Interviewer: What is the target?

Designer: A MalT-like TPR region domain-containing protein from an unclassified Rhizobium, possibly just one domain of it. The site is mostly helical, with some loop residues. The structures and effects on binding all come from a model, with no assay behind them.

Interviewer: The target sequence is: MLAIASELAEAELWTLTALDYIAANGVSHGWTAMLHYNLGWTYYESGLYDQALICFRKDEKFQSVYGDSQTLKISRYAVVKTLRAMHNLNEAITLGRRVVEDAETAGDKAPFVCEELAECYATVGDYDMAAEFAARAYEVLSGNPVFVRDESERLAKLATLRRFIQPLDHCCLLPPAS

The starting antibody Fv is: VH: QVQLVQSGAEVKKPGASVKVSCKASGYNIIHYYIHWVRQAPGQGLEYMGWIFPALGITNYAQKFQGRVTMTRDTSISTVYMEVRRLRSDDTAVYYCATLGLTNSVWGQGTLVTVSS VL: DIVMTQSPSSLSASVGDRVTITCRASQNIGNDLHWYQHEPGKAPKLLIYAANFLYGGVTSRFSGSGSGTDFTLTISTLQPEDFATYYCLQNLSSLYTFGGGTKVDIK

Predicted complex (target, then binder):
């Protein structure tokens, strides 16, 4: 606790000092965006979600003007994750779906955004969508030994959510396969 | 605490390909850009591009577009960089790195030698 | 891509000398310029970020200056451990570029 709080305070001080210096010189830079992005994760990992969201939205705004389509997707992922942590679920779902759609267009899996969406949909009571995104996340994350070892509760929740409603092989609207 | 551990040195012939791995330990790398940098013998550092592991998104420097592919396997906390159609001037030490301010970590480097 | 032109490509210096290295960007990059030290057999180390901010744990004999297109790294009193190659790096674009490097050799 105290050592973690000291490390947070030191990281925050270094980052804010750098941001104040850059601002005093009156030049907008990608470094400012990176500092906000990194500080955002520092706040997020400390449970300071309001401060994390402020940082990540500054990064998102920068990337929307000066970044590319790739860096914009990454900034929006960070916003989605933070919005869910704050229970701003409607906005989290809207952004999260866009991030997943963009990743799928590139032929990529996005298991952590799928995890965020599954949790969002379960919270709002859309269990069909929660199960769909939980299954996508589970398939990837259950094969990650570090995740399995260190995040067993998250994996168990995904396993439960992915089974919640209407397995495809048991649809009551289809006759039994021969 | 964070380490990036790369695969071992490789010797290749011109026209072959090489795939270098970079495994993170002691930290979850999914939220960080992983950058690739190389240094040919007697030459300077040359930036190749980056991958964002959580989404599998990549961006490549113009010189490497079409010959380099970066991938990841988040199930084993590993990213990969592949160079195809190797030439003798691709002989270099290849590094993976985070390049952040508060978390600046470099892999140990992987020597790739391309000789005819 | 943004081209970084670094000079000199090499120099010889003695312990105690003041060393100055310059870097020029092909376009205005504001303060998105960083300096790295690279010793043979080791990974590069960040020295200066955002043109003139000293990275934590780096000795104050290193300093940076400049903005826009022209940047300078200065070593005020060269020490034996400072014989290395120095690189500038820009990150205004997400596709970074390094300068060509400046090798600082013992005279």
């Amino acid at each position: 606790m105290l050592a973690i709080a000291s490390e947070l305070a030191e990281a925050e001080l270094w980052t804010l000092t750098a941001l104040d210096y850059i601002a005093a010189n009156g030049v907008s830079h990608g470094w400012t965006a990176m500092l906000h992005y990194n500080l955002g994760w520092t706040y997020y990992e400390s449970g300071l979600y309001d401060q994390a969201l402020i940082c990540f939205r500054k990064d998102e705004k920068f990337q929307s003007v000066y970044g590319d389509s790739q860096t914009l997707k990454i900034s929006r992922y960070a916003v989605v994750k933070t919005l869910r942590a704050m229970h701003n679920l409607n906005e989290a779902i809207t952004l999260g779906r866009r991030v997943v759609e963009d990743a799928e267009t590139a032929g990529d899996k996005a298991p952590f955004v799928c995890e965020e969406l599954a949790e969002c949909y379960a919270t709002v009571g859309d269990y069909d969508m929660a199960a769909e995104f939980a299954a996508r996340a589970y398939e990837v994350l259950s094969g990650n030994p570090v995740f399995v070892r260190d995040e067993s509760e998250r994996l168990a929740k995904l396993a439960t959510l992915r089974r919640f409603i209407q397995p495809l092989d048991h649809c009551c609207l289809l006759p039994p396969a021969s | 605490q964070v380490q990036l551990v790369q695969s071992g040195a490789e010797v290749k012939k011109p026209g072959a390909s090489v795939k270098v791995s970079c495994k993170a330990s002691g930290y979850n790398i999914i939220h960080y850009y992983i950058h690739w940098v190389r240094q040919a013998p007697g030459q300077g550092l040359e930036y190749m591009g980056w991958i964002f592991p959580a989404l599998g998104i990549t961006n490549y420097a113009q010189k490497f577009q079409g010959r380099v592919t970066m991938t990841r396997d988040t199930s084993i906390s590993t990213v990969y960089m592949e160079v195809r159609r190797l030439r003798s001037d691709d002989t270099a030490v290849y590094y993976c790195a985070t390049l952040g301010l508060t978390n600046s970590v470099w892999g140990q480097g992987t020597l790739v030698t391309v000789s005819s | 891509d943004i081209v970084m032109t670094q000079s000199p490509s090499s120099l010889s210096a003695s312990v105690g000398d003041r060393v100055t290295i310059t870097c020029r960007a092909s376009q205005n990059i504001g303060n998105d310029l960083h300096w790295y030290q690279h010793e043979p057999g080791k990974a590069p180390k960040l020295l200066i970020y955002a043109a003139n901010f000293l990275y934590g744990g780096v000795t104050s004999r290193f300093s940076g200056s400049g903005s826009g297109t022209d940047f300078t790294l200065t070593i005020s009193t060269l020490q034996p451990e400072d014989f290395a190659t120095y690189y500038c790096l820009q990150n205004l674009s997400s596709l970074y570029t390094f300068g060509g490097g400046t090798k600082v050799d013992i005279k």

How do they meet?

Designer: Numbering is sequential along each chain, and residues without a VH or VL label are the target's. VH CDR-H2 covers Ile74 and Tyr77, while VH Leu101 and several VL residues surround Trp31.

Interviewer: What does VH I57R do?

Designer: VH Ile57, in CDR-H2, rests against Gln70, Lys73 and Ile74. The edit brings a large predicted loss. The mutant has no reliable pose, so I can only infer that a long, positive side chain suits neither the greasy Ile74 nor the positive Lys73.

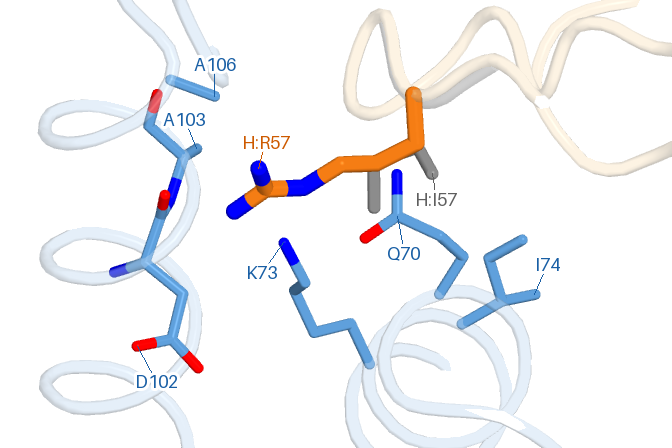
VH I57R laid onto the earlier pose near Gln70, Lys73 and Ile74, with the old side chain gray, the new one orange and target residues blue. Dashes in these pictures mark polar contacts in a single prediction; the discussion ignores those that don't recur across predictions.

Interviewer: And VH Y32Q?

Designer: VH Tyr32, in CDR-H1, has no consistent target contact. Computed binding goes up, making this the current lead. Glutamine has none either, but VL Tyr49 gains Trp14 and VL Ala50 gains Trp31. The effect may be indirect, with the smaller side chain letting the Fv settle differently.

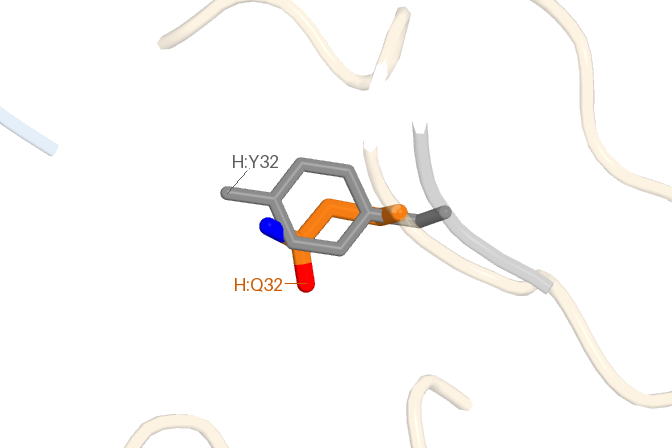
VH Y32Q, with no target residue close enough to draw.

Interviewer: What about VH Y33Q with VL Y96F?

Designer: VH Tyr33 lies against Tyr37, Thr71 and Ile74, while VL Tyr96 grazes Met34. The mutant scores level with the current lead, which stays. Glutamine only brushes Thr71 and Ile74, and phenylalanine still grazes Met34. Neither the VH ring nor the VL hydroxyl seems essential.

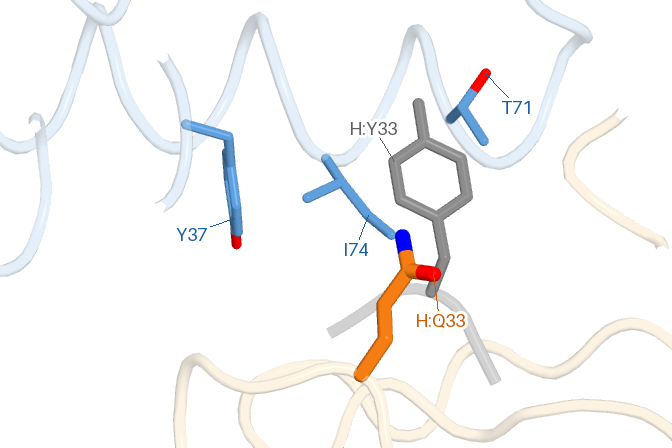
VH Y33Q beside Tyr37, Thr71 and Ile74.

Interviewer: Suppose VH Y33W is paired with VL Y49A.

Designer: Besides VH Tyr33's contacts, this involves framework VL Tyr49, which touches Trp14 and Trp31. The pair is predicted to be tolerated, without gain, and is not kept. Tryptophan holds Thr71 and Ile74, and alanine holds only Trp31. VL Phe53 also reaches Trp31, perhaps compensating for the missing ring.

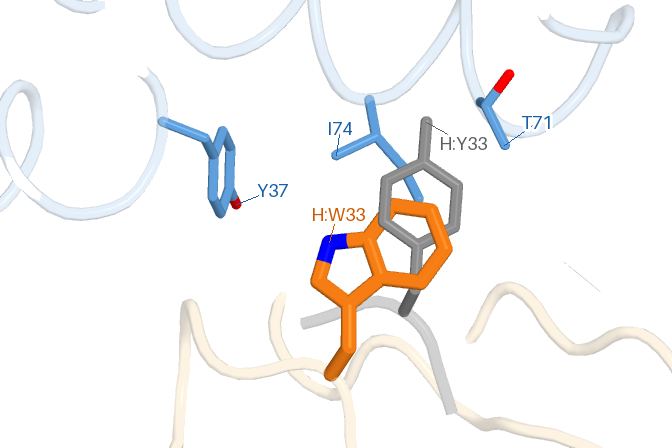
VH Y33W beside Tyr37, Thr71 and Ile74.

Interviewer: How does VH Y27P with VL G30R fare?

Designer: VH Tyr27 makes no lasting contact, and VL Gly30 just skims Val27. Computed binding holds steady, so the current lead stands. Proline stays off the target, while arginine reaches Tyr66. Contacts elsewhere come and go, possibly cancelling out.

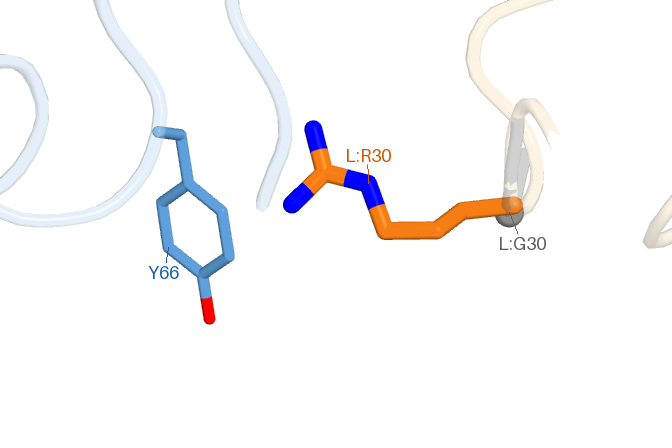
VL G30R near Tyr66, with the old binder laid onto the new pose.

Interviewer: What happens with VH T102I?

Designer: VH Thr102, in CDR-H3, touches Trp14. There is no real predicted gain or loss, and the current lead is unchanged. Isoleucine adds Thr15 and Leu35, a sensible hydrophobic match, but VL loses contacts with Trp14 and Trp31, which may offset it.

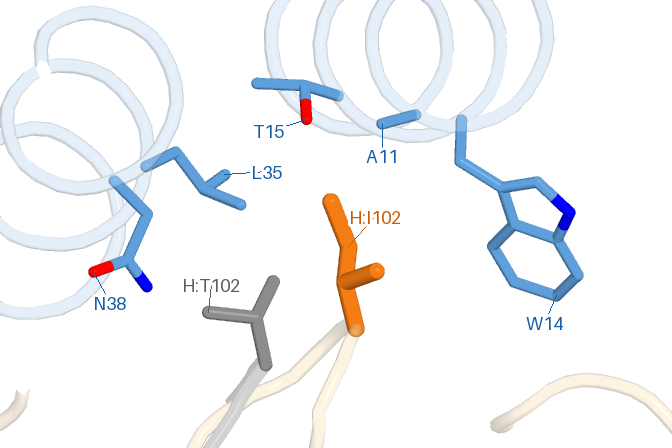
VH T102I among Trp14, Thr15 and Leu35.

Interviewer: And VH Y33I with VL N31W?

Designer: VH Tyr33 has its Tyr37, Thr71 and Ile74 contacts. VL Asn31, in CDR-L1, hydrogen-bonds to the backbone of Asn25 and Val27 and touches Ser28. The mutant scores about the same and is set aside. Isoleucine only grazes Ile74, while tryptophan spreads over Asn25, Val27 and Ser28, apparently trading hydrogen bonds for surface contact.

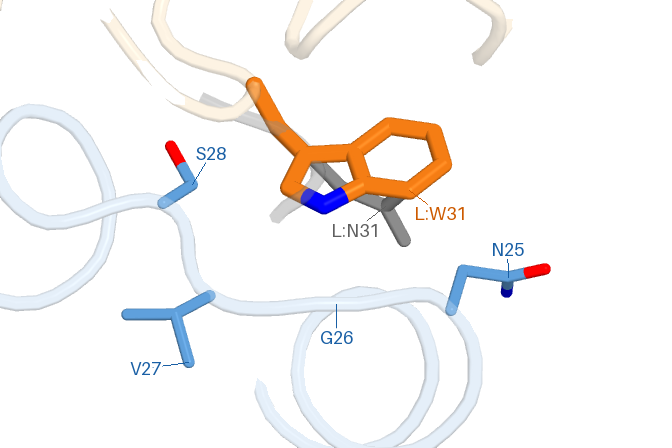
VL N31W beside Asn25, Val27 and Ser28.

Interviewer: What if VH F52H accompanies VH T102I?

Designer: VH Phe52, in CDR-H2, sits against Ile74 and Tyr77, and VH Thr102 against Trp14. This mutant scores above the current lead and replaces it, carrying both edits alongside VH Y32Q. Histidine keeps Ile74 and hydrogen-bonds to Tyr37, which phenylalanine's side chain cannot do. Isoleucine touches Trp14 and Thr15. Since VH T102I alone is neutral, histidine plausibly matters, though it may need its partner.

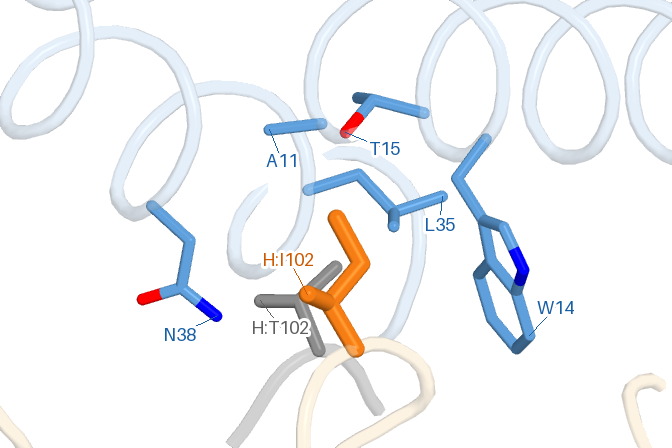
VH T102I near Trp14, Thr15 and Leu35.

Interviewer: How about VH Q32N with VH I57H?

Designer: VH Gln32 now brushes Asn38, and VH Ile57 contacts Gln70 and Ile74. Together the edits are predicted to be damaging, and both are dropped. Asparagine still brushes Asn38. Histidine keeps both contacts and hydrogen-bonds to Gln70, but the backbone bond from VH Thr58 to Gln70 disappears. Like the arginine result, this suggests VH position 57 prefers an aliphatic side chain, although the asparagine could share the blame.

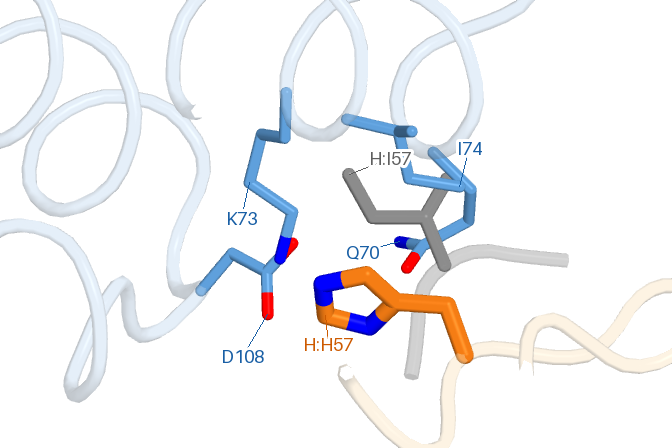
VH I57H beside Gln70, Lys73 and Ile74.

Interviewer: What does VL F53R change?

Designer: VL Phe53, in CDR-L2, covers Tyr21, Ile22 and Asn25. Computed binding hardly moves, and phenylalanine stays. Arginine retains only Tyr21, so the other contacts probably contribute little.

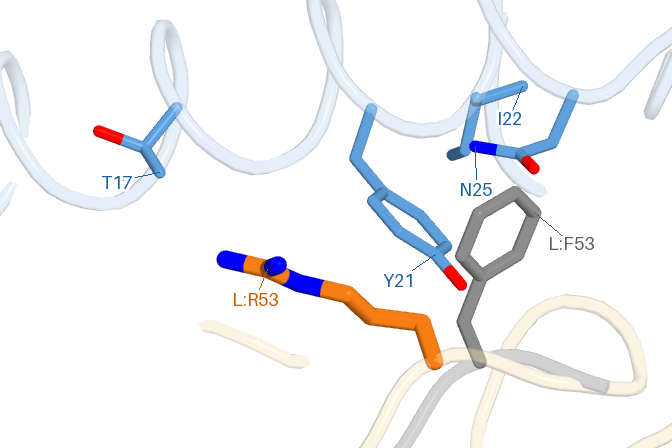
VL F53R near Tyr21, Ile22 and Asn25.

Interviewer: And VH L55F?

Designer: VH Leu55, in CDR-H2, nestles against Ile74 and Tyr77. Computed binding goes down, so leucine remains. The ring keeps both and adds Phe112, yet VH Thr58 again loses its bond to Gln70, and VL loses contacts with Ile22 and Gly30. The extra bulk may nudge the Fv out of position.

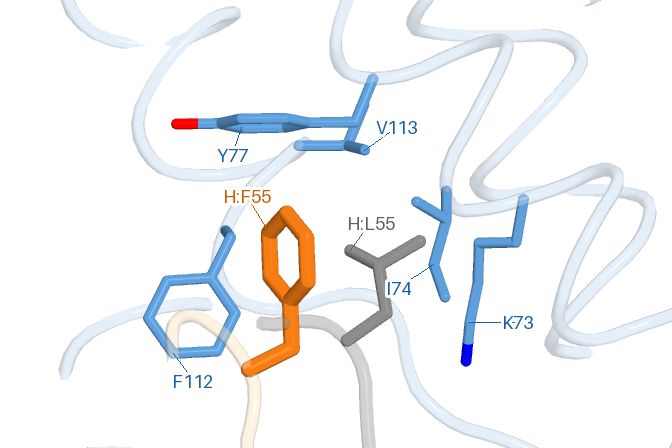
VH L55F among Ile74, Tyr77 and Phe112.

Interviewer: What about VL N52S?

Designer: VL Asn52, in CDR-L2, has no regular partner on the target. The mutant scores on a par with the current lead and is not adopted. Serine finds no partner either, as might be expected of a small polar swap away from the contacts.

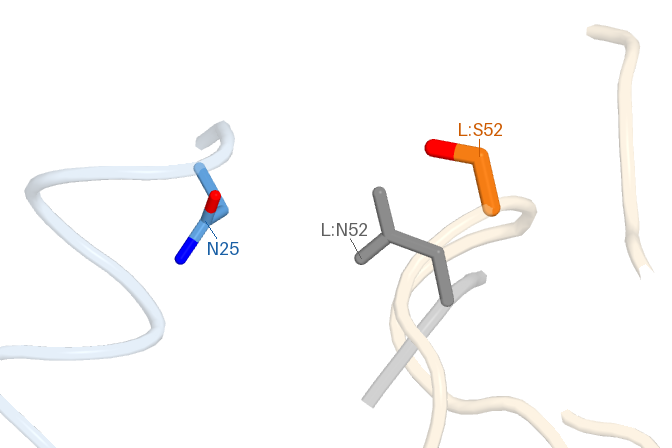
VL N52S near Asn25.

Interviewer: How do VH N59D and VL N31M do together?

Designer: VH Asn59 hydrogen-bonds to Asp68, and VL Asn31 makes a backbone-to-backbone bond with Val27. The combination is predicted to be neutral, leaving the current lead in place. Aspartate puts a negative charge beside Asp68, normally unfavorable. Methionine keeps the backbone bond and leans on Val27 and Ser28, so opposing effects may be balancing.

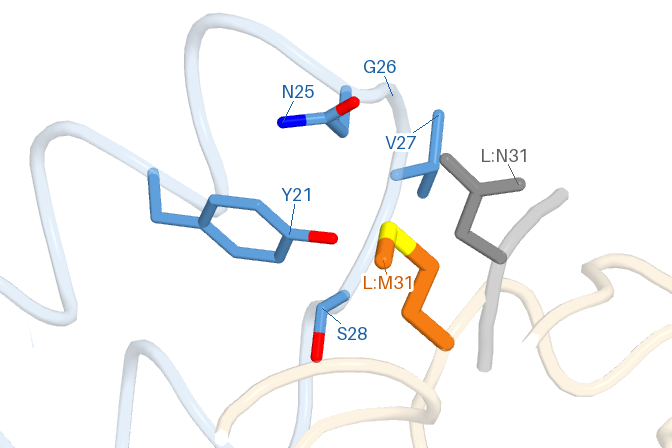
VL N31M beside Val27 and Ser28.

Interviewer: What comes of VL N91F?

Designer: VL Asn91, in CDR-L3, touches Gly30. Computed binding is essentially unchanged, and the edit is left behind. The ring reaches Gly30, Trp31 and Met34, but VL Asp32 loses Ser28 and VH Thr58 loses its Gln70 bond. The added packing may merely cover those costs.

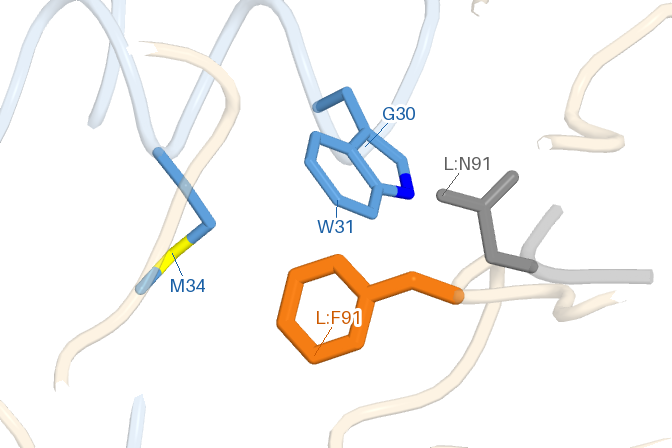
VL N91F against Gly30, Trp31 and Met34.

Interviewer: And VH I102H?

Designer: VH Ile102 lies on Trp14 and Thr15. Histidine is predicted to be tolerated but no better, so isoleucine stays. It touches Ala11 and Trp14. Threonine, isoleucine and histidine all reach Trp14, suggesting a permissive position.

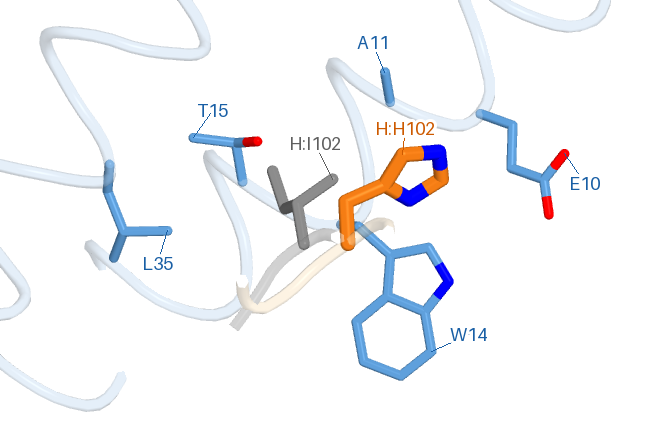
VH I102H near Ala11, Trp14 and Thr15.

Interviewer: What does VH Y27F do?

Designer: VH Tyr27, in CDR-H1, still has no settled contact. The mutant scores alongside the current lead, which is retained. Phenylalanine also stays clear of the target, so the hydroxyl seems unimportant.

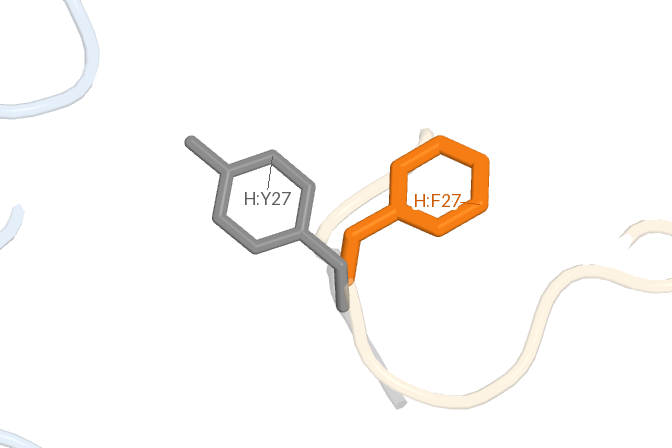
VH Y27F, with the old binder laid onto the new pose and no target residue close enough to draw.

Interviewer: And VL N91T?

Designer: The starting point is again VL Asn91 against Gly30. The predicted gain is large, and this becomes the current lead. Threonine contacts Trp31 instead, as does VL Leu46 now. VH Tyr33 trades Tyr37 for Met34, and VH Ser75 hydrogen-bonds to Asp150, while VL Asp32 loses Ser28. Phenylalanine also reaches Trp31 without benefit, so that contact alone is no explanation. A compact, branched side chain may let the whole interface seat better.

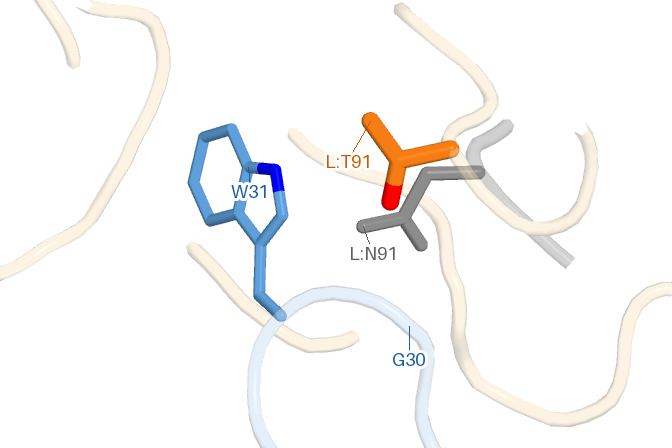
VL N91T beside Gly30 and Trp31.

Interviewer: Which design is best overall?

Designer: The one with VH Y32Q, F52H and T102I plus VL N91T. It scores far above the start, with a confidently modelled interface.

Its sequence is: VH: QVQLVQSGAEVKKPGASVKVSCKASGYNIIHQYIHWVRQAPGQGLEYMGWIHPALGITNYAQKFQGRVTMTRDTSISTVYMEVRRLRSDDTAVYYCATLGLINSVWGQGTLVTVSS VL: DIVMTQSPSSLSASVGDRVTITCRASQNIGNDLHWYQHEPGKAPKLLIYAANFLYGGVTSRFSGSGSGTDFTLTISTLQPEDFATYYCLQTLSSLYTFGGGTKVDIK

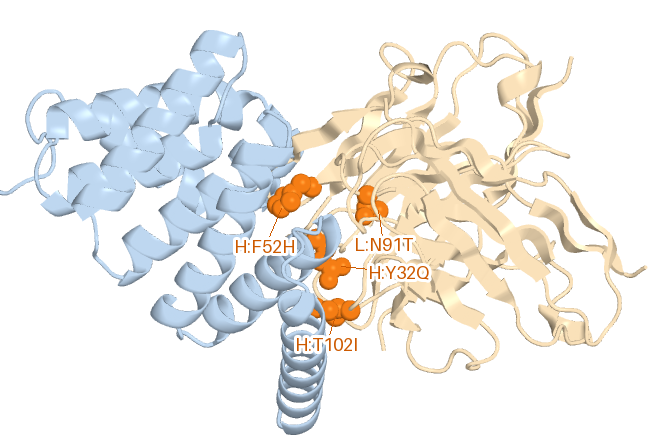
The whole final complex, with the target pale blue, the binder pale orange and side chains that differ from the start as orange spheres.

Interviewer: So what does this target want from a binder?

Designer: The predictions favor covering two hydrophobic patches. Trp31 is enclosed by VH Leu101 and VL His34, Leu46, Tyr49 and Thr91, with small, branched threonine the best option seen at VL 91. VH Ile102 covers nearby Trp14 and Leu35, though that position is forgiving. Ile74 is surrounded by VH Tyr33, Trp50, His52, Leu55 and Ile57, where the predictions favor moderate aliphatic side chains at 55 and 57 and, tentatively, a ring at 52 that can hydrogen-bond to Tyr37.

Polar contacts border these patches: the VH Thr58 backbone with Gln70, VH Asn59 and VL Ser94 with Asp68, and framework VH Asp73 and Ser75 with Arg149. Glutamine is favored over tyrosine at VH 32, probably indirectly.

Avoid arginine and possibly histidine at VH 57, and phenylalanine at VH 55. Larger side chains often reach more of this target without improving computed binding.